# Shaping a minibinder against a DNA repair methyltransferase

The starting design is a 64-residue minibinder that lays its second and third helices, and the loop between them, against a bacterial methylated-DNA--protein-cysteine methyltransferase. All structures and changes in binding described here are computed, not measured.

Target sequence: MPTLISTEIETPIGIMLAAAYTQSEDAALVYADFIDKPKMRQSIEETLEKYYQCRLRVGQTPLLQETQSQLEDYFCGKLRAFRLSLAPPGTVFQRTVWDLLKQIPYGETWTYSQQAALYGKPSALRAVAAANGKNPLSIIVPCHRVIGKNGALTGYSGGLERKAFLLDLEQRFK

Starting design: MSKTEKLFKKFLKEFEEWKKERKKEGKPVDLDAIYKHQREFLSKLDNESFVKVMKKIKKFLNSL

Structure prediction before any mutation:
């Protein structure tokens, strides 16, 4: 029987909702992003339940505990690369863009133009940027490492102050 | 008292003064403003203090 389990993870820049999907013996993290209001949580939970055709339950799993541990290490400057099984829900295009994001090294940034070019279609800049904004795995899939022209901090779903914090953190411990 | 405790108490004092000033000016104490204030305070610290003080601020802010 598949399970969809979620928990809240406290971070210095807000509470994150994290969700793990387990089918057979394979577990994967499918959501990890900030929740600023209670109704955001409900909307996210409903979306996950619909996608996975599975009731979401609040709880803990070994993967969720490991996710919390790695996030704690990340915010302390001790972890530069996440080692977690990931299965973010999305279209083939979105998942391709998100996989590309994982190649941006800790403490480095790409521009949106560089990202679109590396995707293989410079003309796809707007579509690639939109996919970044739909990233369901904040921090772990590092969309915060993509910046605008001239270093502008635009286009982060968690808010520009969170984006600034994450980039400053990574520069400090690089 | 440890360096970390001194710095954390300094943060708490400045945070309360900052909140009072924003309320006097009719400005909201929203999450963006709080995270900006936290980031500015932490930016002044050495790396060891940053990590230790950040952990204390995290617990405080998440308890609000």
């Amino acid at each position: 029987m598949p399970t969809l389990i979620s928990t809240e993870i406290e971070t210095p820049i807000g509470i994150m909702l994290a969700a793990a999907y387990t089918q057979s013996e394979d577990a994967a993290l499918v959501y990890a992003d900030f929740i600023d209001k209670p109704k955001m949580r409900q909307s996210i939970e409903e979306t996950l339940e619909k996608y996975y055709q599975c009731r979401l339950r609040v709880g803990q799993t070994p993967l969720l505990q490991e996710t919390q541990s790695q996030l704690e290490d990340y915010f302390c400057g001790k972890l530069r690369a996440f080692r977690l099984s990931l299965a973010p829900p999305g279209t083939v295009f979105q998942r391709t863009v998100w996989d590309l994001l994982k190649q941006i090294p800790y403490g480095e940034t790409w521009t949106y133009s560089q990202q679109a070019a590396l995707y293989g279609k410079p003309s796809a800049l707007r579509a690639v940027a939109a996919a970044n904004g739909k990233n369901p795995l904040s921090i772990i899939v590092p969309c915060h490492r993509v910046i605008g022209k001239n270093g502008a901090l635009t286009g982060y779903s968690g808010g520009l102050e969170r984006k600034a914090f994450l980039l400053d953190l990574e520069q400090r411990f690089k | 008292m440890s360096k970390t405790e001194k710095l954390f108490k300094k943060f708490l004092k400045e945070f309360e003064e900052w909140k009072k000033e924003r309320k006097k000016e009719g400005k909201p104490v929203d999450l963006d403003a709080i995270y900006k204030h936290q980031r500015e305070f932490l930016s002044k610290l050495d790396n060891e203090s940053f990590v230790k003080v950040m952990k204390k601020i995290k617990k405080f802010l998440n308890s609000l």

On binder helix 2, Y35 and Q38 hydrogen-bond to the backbone of the target loop spanning P12 to G14, while R39 forms salt bridges with target E161 and D168. The binder's connecting loop passes target R172. Helix 3 then covers a largely nonpolar patch of the target, including L169, F173, F75 and C76, and ends beside target E10.

Each variant is made from the best design so far and compared with it.

## The two helices and their connecting loop

The first variant changes K to F at position 58, in helix 3. The predicted effect on binding is unfavorable. K58 lies against target E10, T11 and P12, a stretch that may suit a flexible chain better than a rigid ring. The variant cannot be placed reliably on the target, so its contacts cannot confirm this.

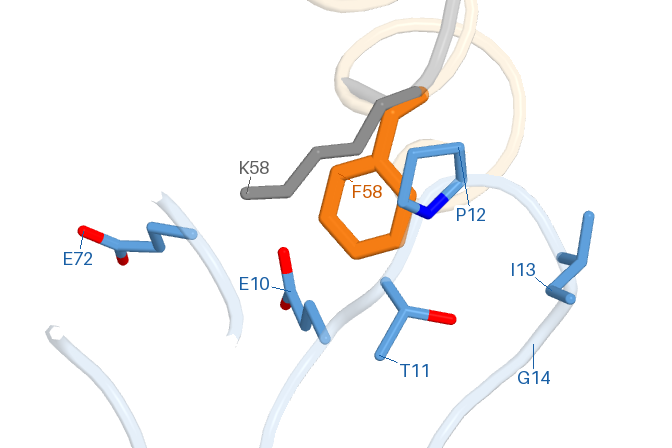
K to F at position 58, overlaid on the earlier pose near target E10, T11 and P12, with the old side chain gray, the new one orange and target residues blue. The close-ups each come from a single predicted structure, whose polar contacts are dashed; a bond that most other predictions lack is treated as absent in the text.

With R to Y at position 39, in helix 2, predicted affinity falls sharply. R39 pairs with target E161 and D168 and rests against A164 and F165. No dependable pose emerges for tyrosine, but a neutral ring cannot form those salt bridges, a likely reason for the loss.

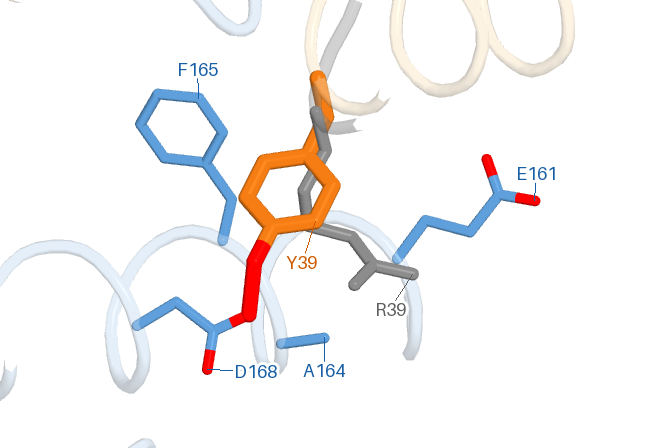
R to Y at position 39, beside target E161, A164, F165 and D168.

Given L to A at position 31 and L to T at position 45, the binder is predicted to hold the target far more loosely. L31, in helix 2, touches target D36, and the loop residue L45 hydrogen-bonds through its backbone to target R172. Reduced packing or an altered loop could be responsible, but the new contacts are uncertain and the effects cannot be separated.

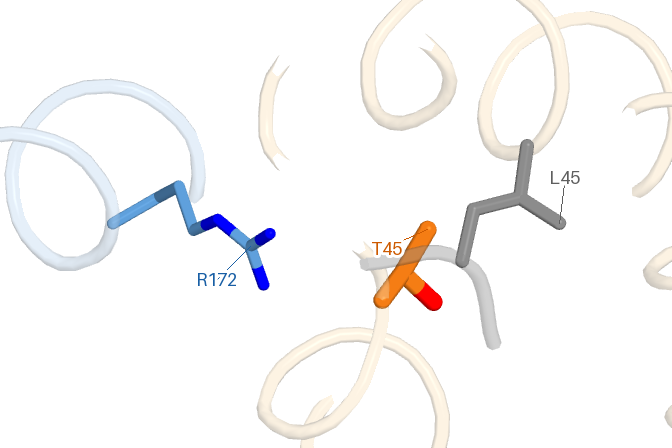
L to T at position 45, beside target R172.

The next variant pairs D to Q at position 46 with N to Y at position 62. The computed effect is strongly unfavorable. D46, in the loop, only grazes target R172, whereas N62, in helix 3, hydrogen-bonds to target E10 and the T11 backbone. A bulky ring might disrupt those bonds, though the pose is unresolved and either substitution could matter.

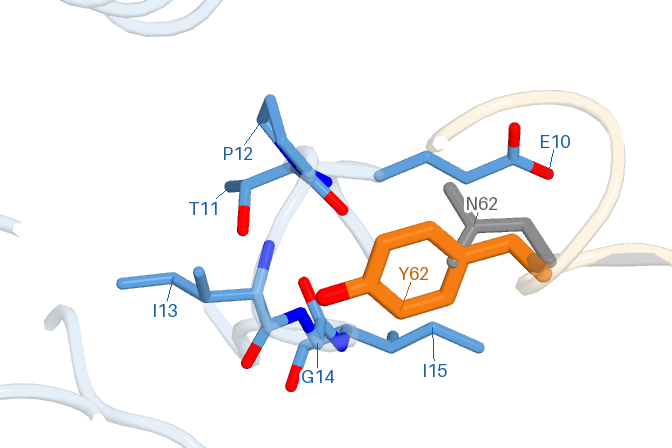
N to Y at position 62, overlaid on the earlier pose along target E10 to I15.

Predicted affinity goes down for Y to R at position 35, in helix 2. Y35 hydrogen-bonds to the backbone of target I13 and G14 and nestles against I13 and R162. Arginine has no reliable placement, but it plausibly sacrifices ring packing and brings a positive charge near target R162.

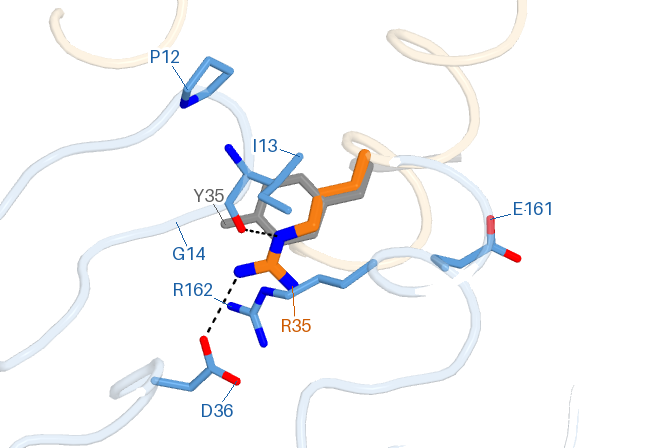
Y to R at position 35, near target I13, G14 and R162.

## Around target R172 and the nonpolar patch

Carrying L to V at position 31 and F to M at position 50, the binder is expected to bind much more weakly. L31 meets target D36, while F50, in helix 3, sits against target L169, R172 and F173. Losing the ring may leave that surface poorly covered, but with no trustworthy pose and valine also present, the cause stays open.

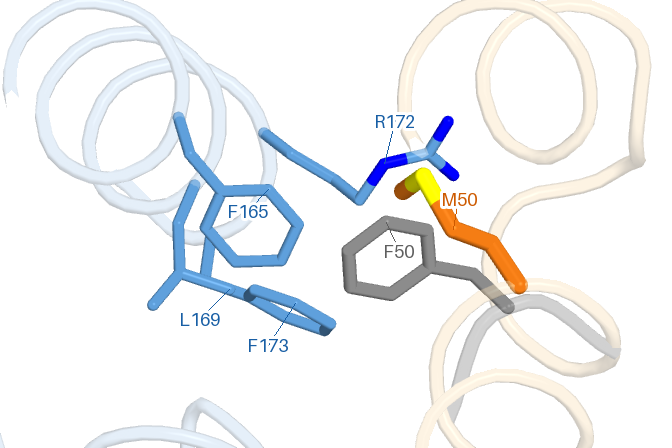
F to M at position 50, overlaid on the earlier pose among target F165, L169, R172 and F173.

For N to R at position 47, in helix 3, the predicted effect is highly unfavorable. N47 hydrogen-bonds to target R172 and lies against both it and F173. The new geometry is uncertain, but replacing a small neutral partner of R172 with another arginine probably introduces repulsion and crowding.

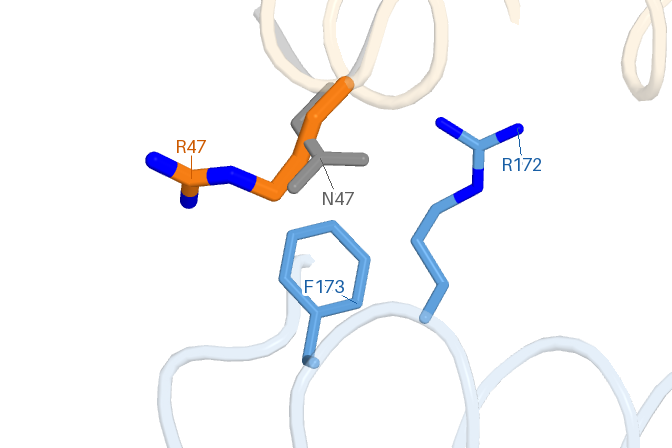
N to R at position 47, overlaid on the earlier pose beside target R172 and F173.

With L to H at position 42, in helix 2, computed affinity drops steeply. The leucine side chain leans on target F165, and its backbone hydrogen-bonds to target R172. Histidine, whose contacts remain undetermined, may be too polar a partner for the F165 ring.

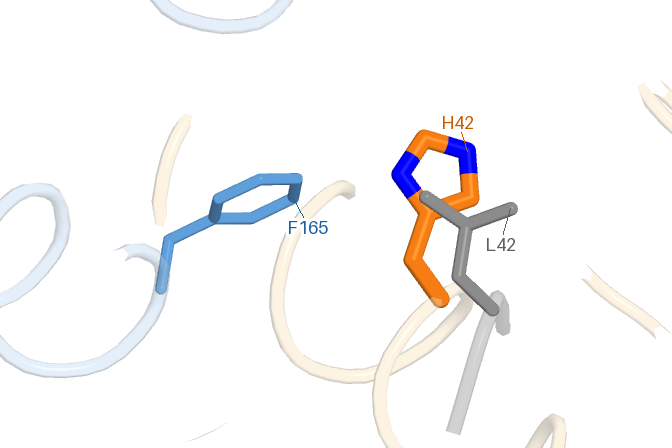
L to H at position 42, overlaid on the earlier pose beside target F165.

A binder with V to I at position 51 and K to V at position 58 is predicted to bind far more loosely. In helix 3, V51 fits against target C76 and F173, and K58 runs along target E10 to P12. Isoleucine could crowd its site, or valine could shorten the reach and weaken the helix. No reliable pose distinguishes these possibilities, and the starting design remains the best so far.

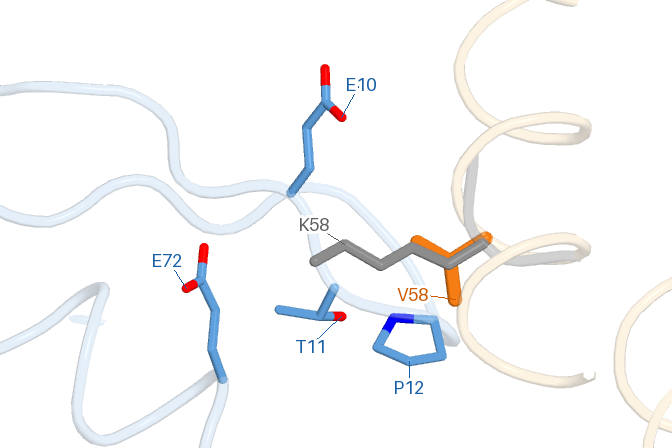
K to V at position 58, overlaid on the earlier pose near target E10, T11, P12 and E72.

## Helix 2 and the acidic patch

The substitution D to Y at position 32 has a favorable predicted effect on binding. D32 makes only glancing contact with target E161, whereas Y32 settles against it. The gain probably reflects added packing, removal of a negative charge near the glutamate, or both. This variant becomes the best design so far, and Y32 is carried forward.

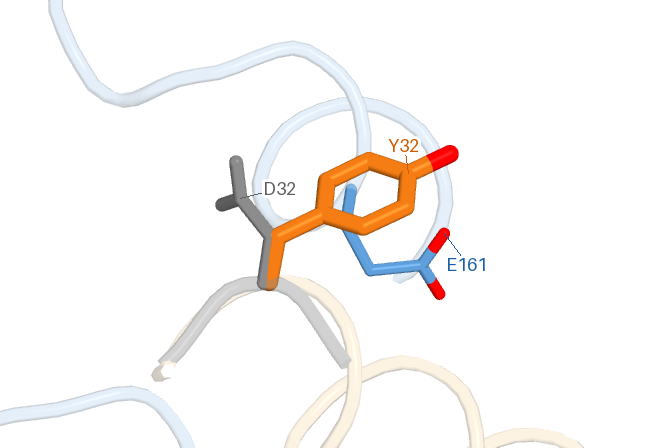
D to Y at position 32, beside target E161.

For R to K at position 39, predicted affinity goes down sharply. In the Y32 design, R39 still bridges target E161 and D168. Lysine keeps the charge yet yields no convincing pose, suggesting that the site also needs the reach and broad hydrogen-bonding group of arginine.

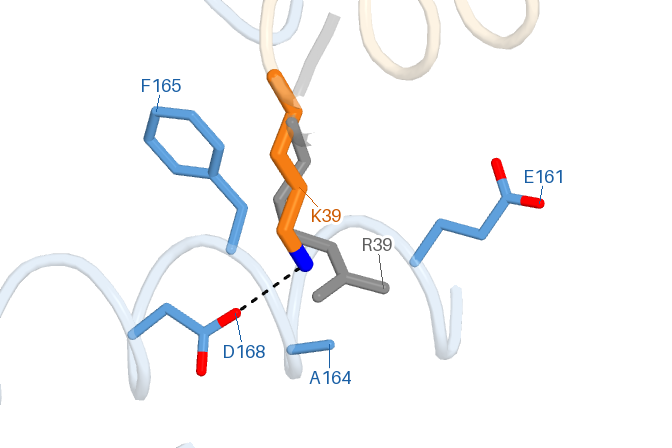
R to K at position 39, beside target E161, A164, F165 and D168.

With R to H at position 39, the binder is again expected to bind much more weakly. Histidine is short and mostly uncharged, so it is unlikely to span target E161 and D168, although its placement is unresolved. This reading also fits the tyrosine and lysine results.

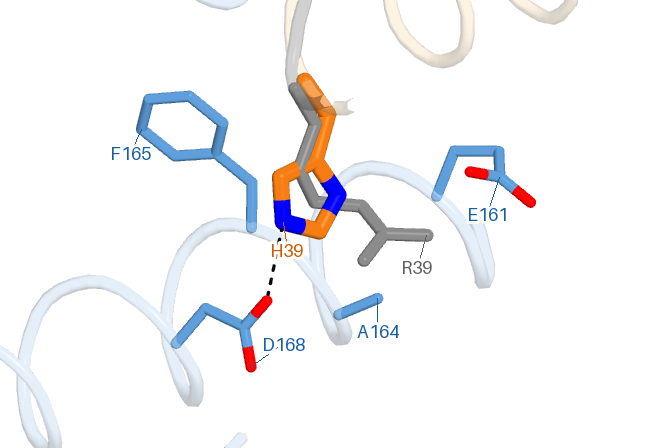
R to H at position 39, beside target E161, A164, F165 and D168.

## The face of helix 3 and the start of helix 2

Combining Y to R at position 32 with F to Q at position 50 has a strongly unfavorable computed effect. The variant gives up the ring against target E161 as well as the ring against target L169, R172 and F173. A polar amide may suit the latter surface poorly, but the pose is uncertain and neither substitution is tested alone.

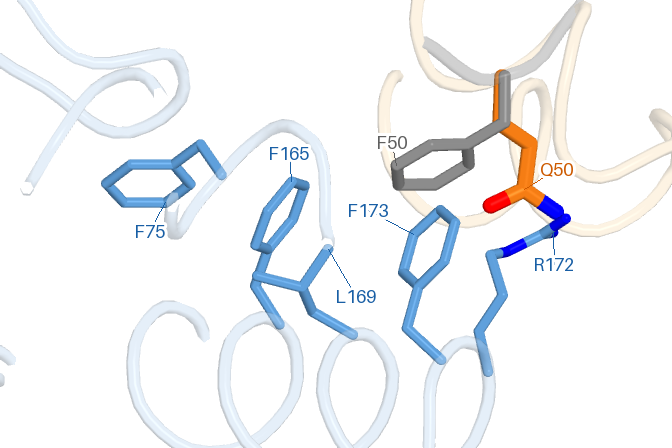
F to Q at position 50, overlaid on the earlier pose near target L169, R172 and F173.

Predicted affinity falls steeply for F to D at position 50. Although aspartate could in principle pair with target R172, no dependable pose appears. Here position 50 changes alone, and the likely cost is trading a large ring for a small charged group beside nonpolar target L169 and F173.

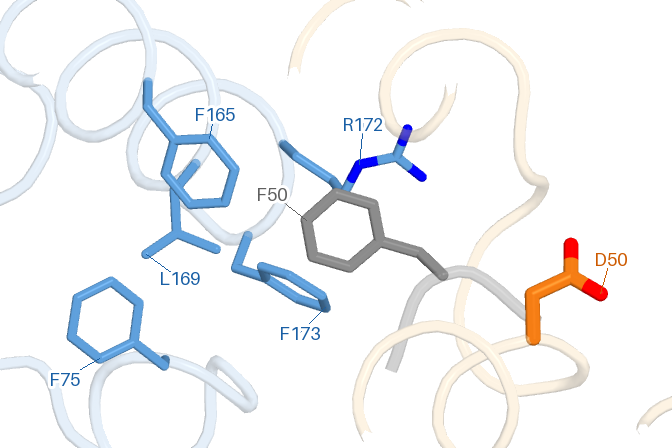
F to D at position 50, overlaid on the earlier pose near target L169, R172 and F173.

With K to M at position 58, the binder is predicted to bind more tightly. M58 touches target E10, T11 and P12 just as lysine does, and binder N62 loses its packing against E10, so the contacts do not explain the gain. An uncharged, flexible, unbranched chain may suit this stretch, a combination that lysine, phenylalanine and valine all lack. M58 joins Y32 in the best design so far.

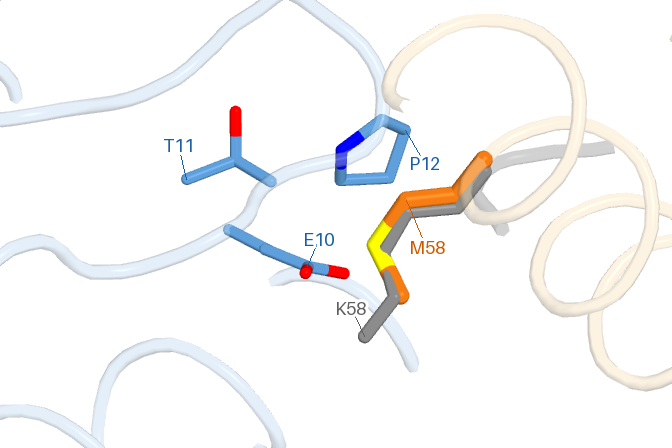
K to M at position 58, beside target E10, T11 and P12.

The next variant makes L to K at position 31 and F to Y at position 50. The predicted effect is favorable. Where leucine simply rests against target D36, K31 forms a salt bridge with it and hydrogen-bonds to its backbone. Y50 preserves the ring contacts with target L169, R172 and F173.

Elsewhere, binder Y32 gains a hydrogen bond to target D36, binder Q38 meets target F165, and the backbone of binder S43 hydrogen-bonds to target R172. The added polar contacts may explain the gain, but neither substitution can be credited alone. Both are kept.

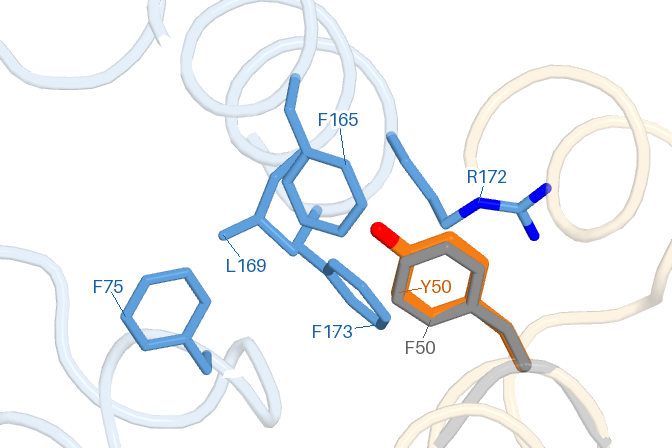
F to Y at position 50, among target F75, F165, L169, R172 and F173.

## The whole interface

The best design overall carries K31, Y32, Y50 and M58. It has a confidently modelled interface and is predicted to bind far better than the starting design.

Final design: MSKTEKLFKKFLKEFEEWKKERKKEGKPVDKYAIYKHQREFLSKLDNESYVKVMKKIMKFLNSL

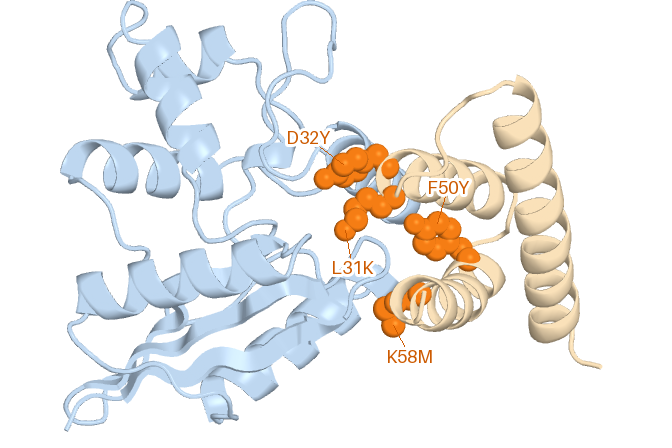
The final complex, with the target pale blue, the binder pale orange and side chains that differ from the start as orange spheres.

On binder helix 2, the predictions favor arginine at position 39 to bridge target E161 and D168, tyrosine at 35 against the target's I13 loop, and leucine at 42 against target F165. They prefer tyrosine to aspartate at 32 and, on evidence from a paired substitution only, lysine at 31 facing target D36.

On helix 3, they favor asparagine at 47 as a neutral partner for target R172, an aromatic ring at 50 over target L169 and F173, and flexible, nonpolar methionine at 58 along target E10 to P12. They argue against replacing binder R39, even with lysine, against arginine at 35 or 47 opposite the target's own arginines, and against histidine at 42, aspartate at 50 or a bulky ring at 58.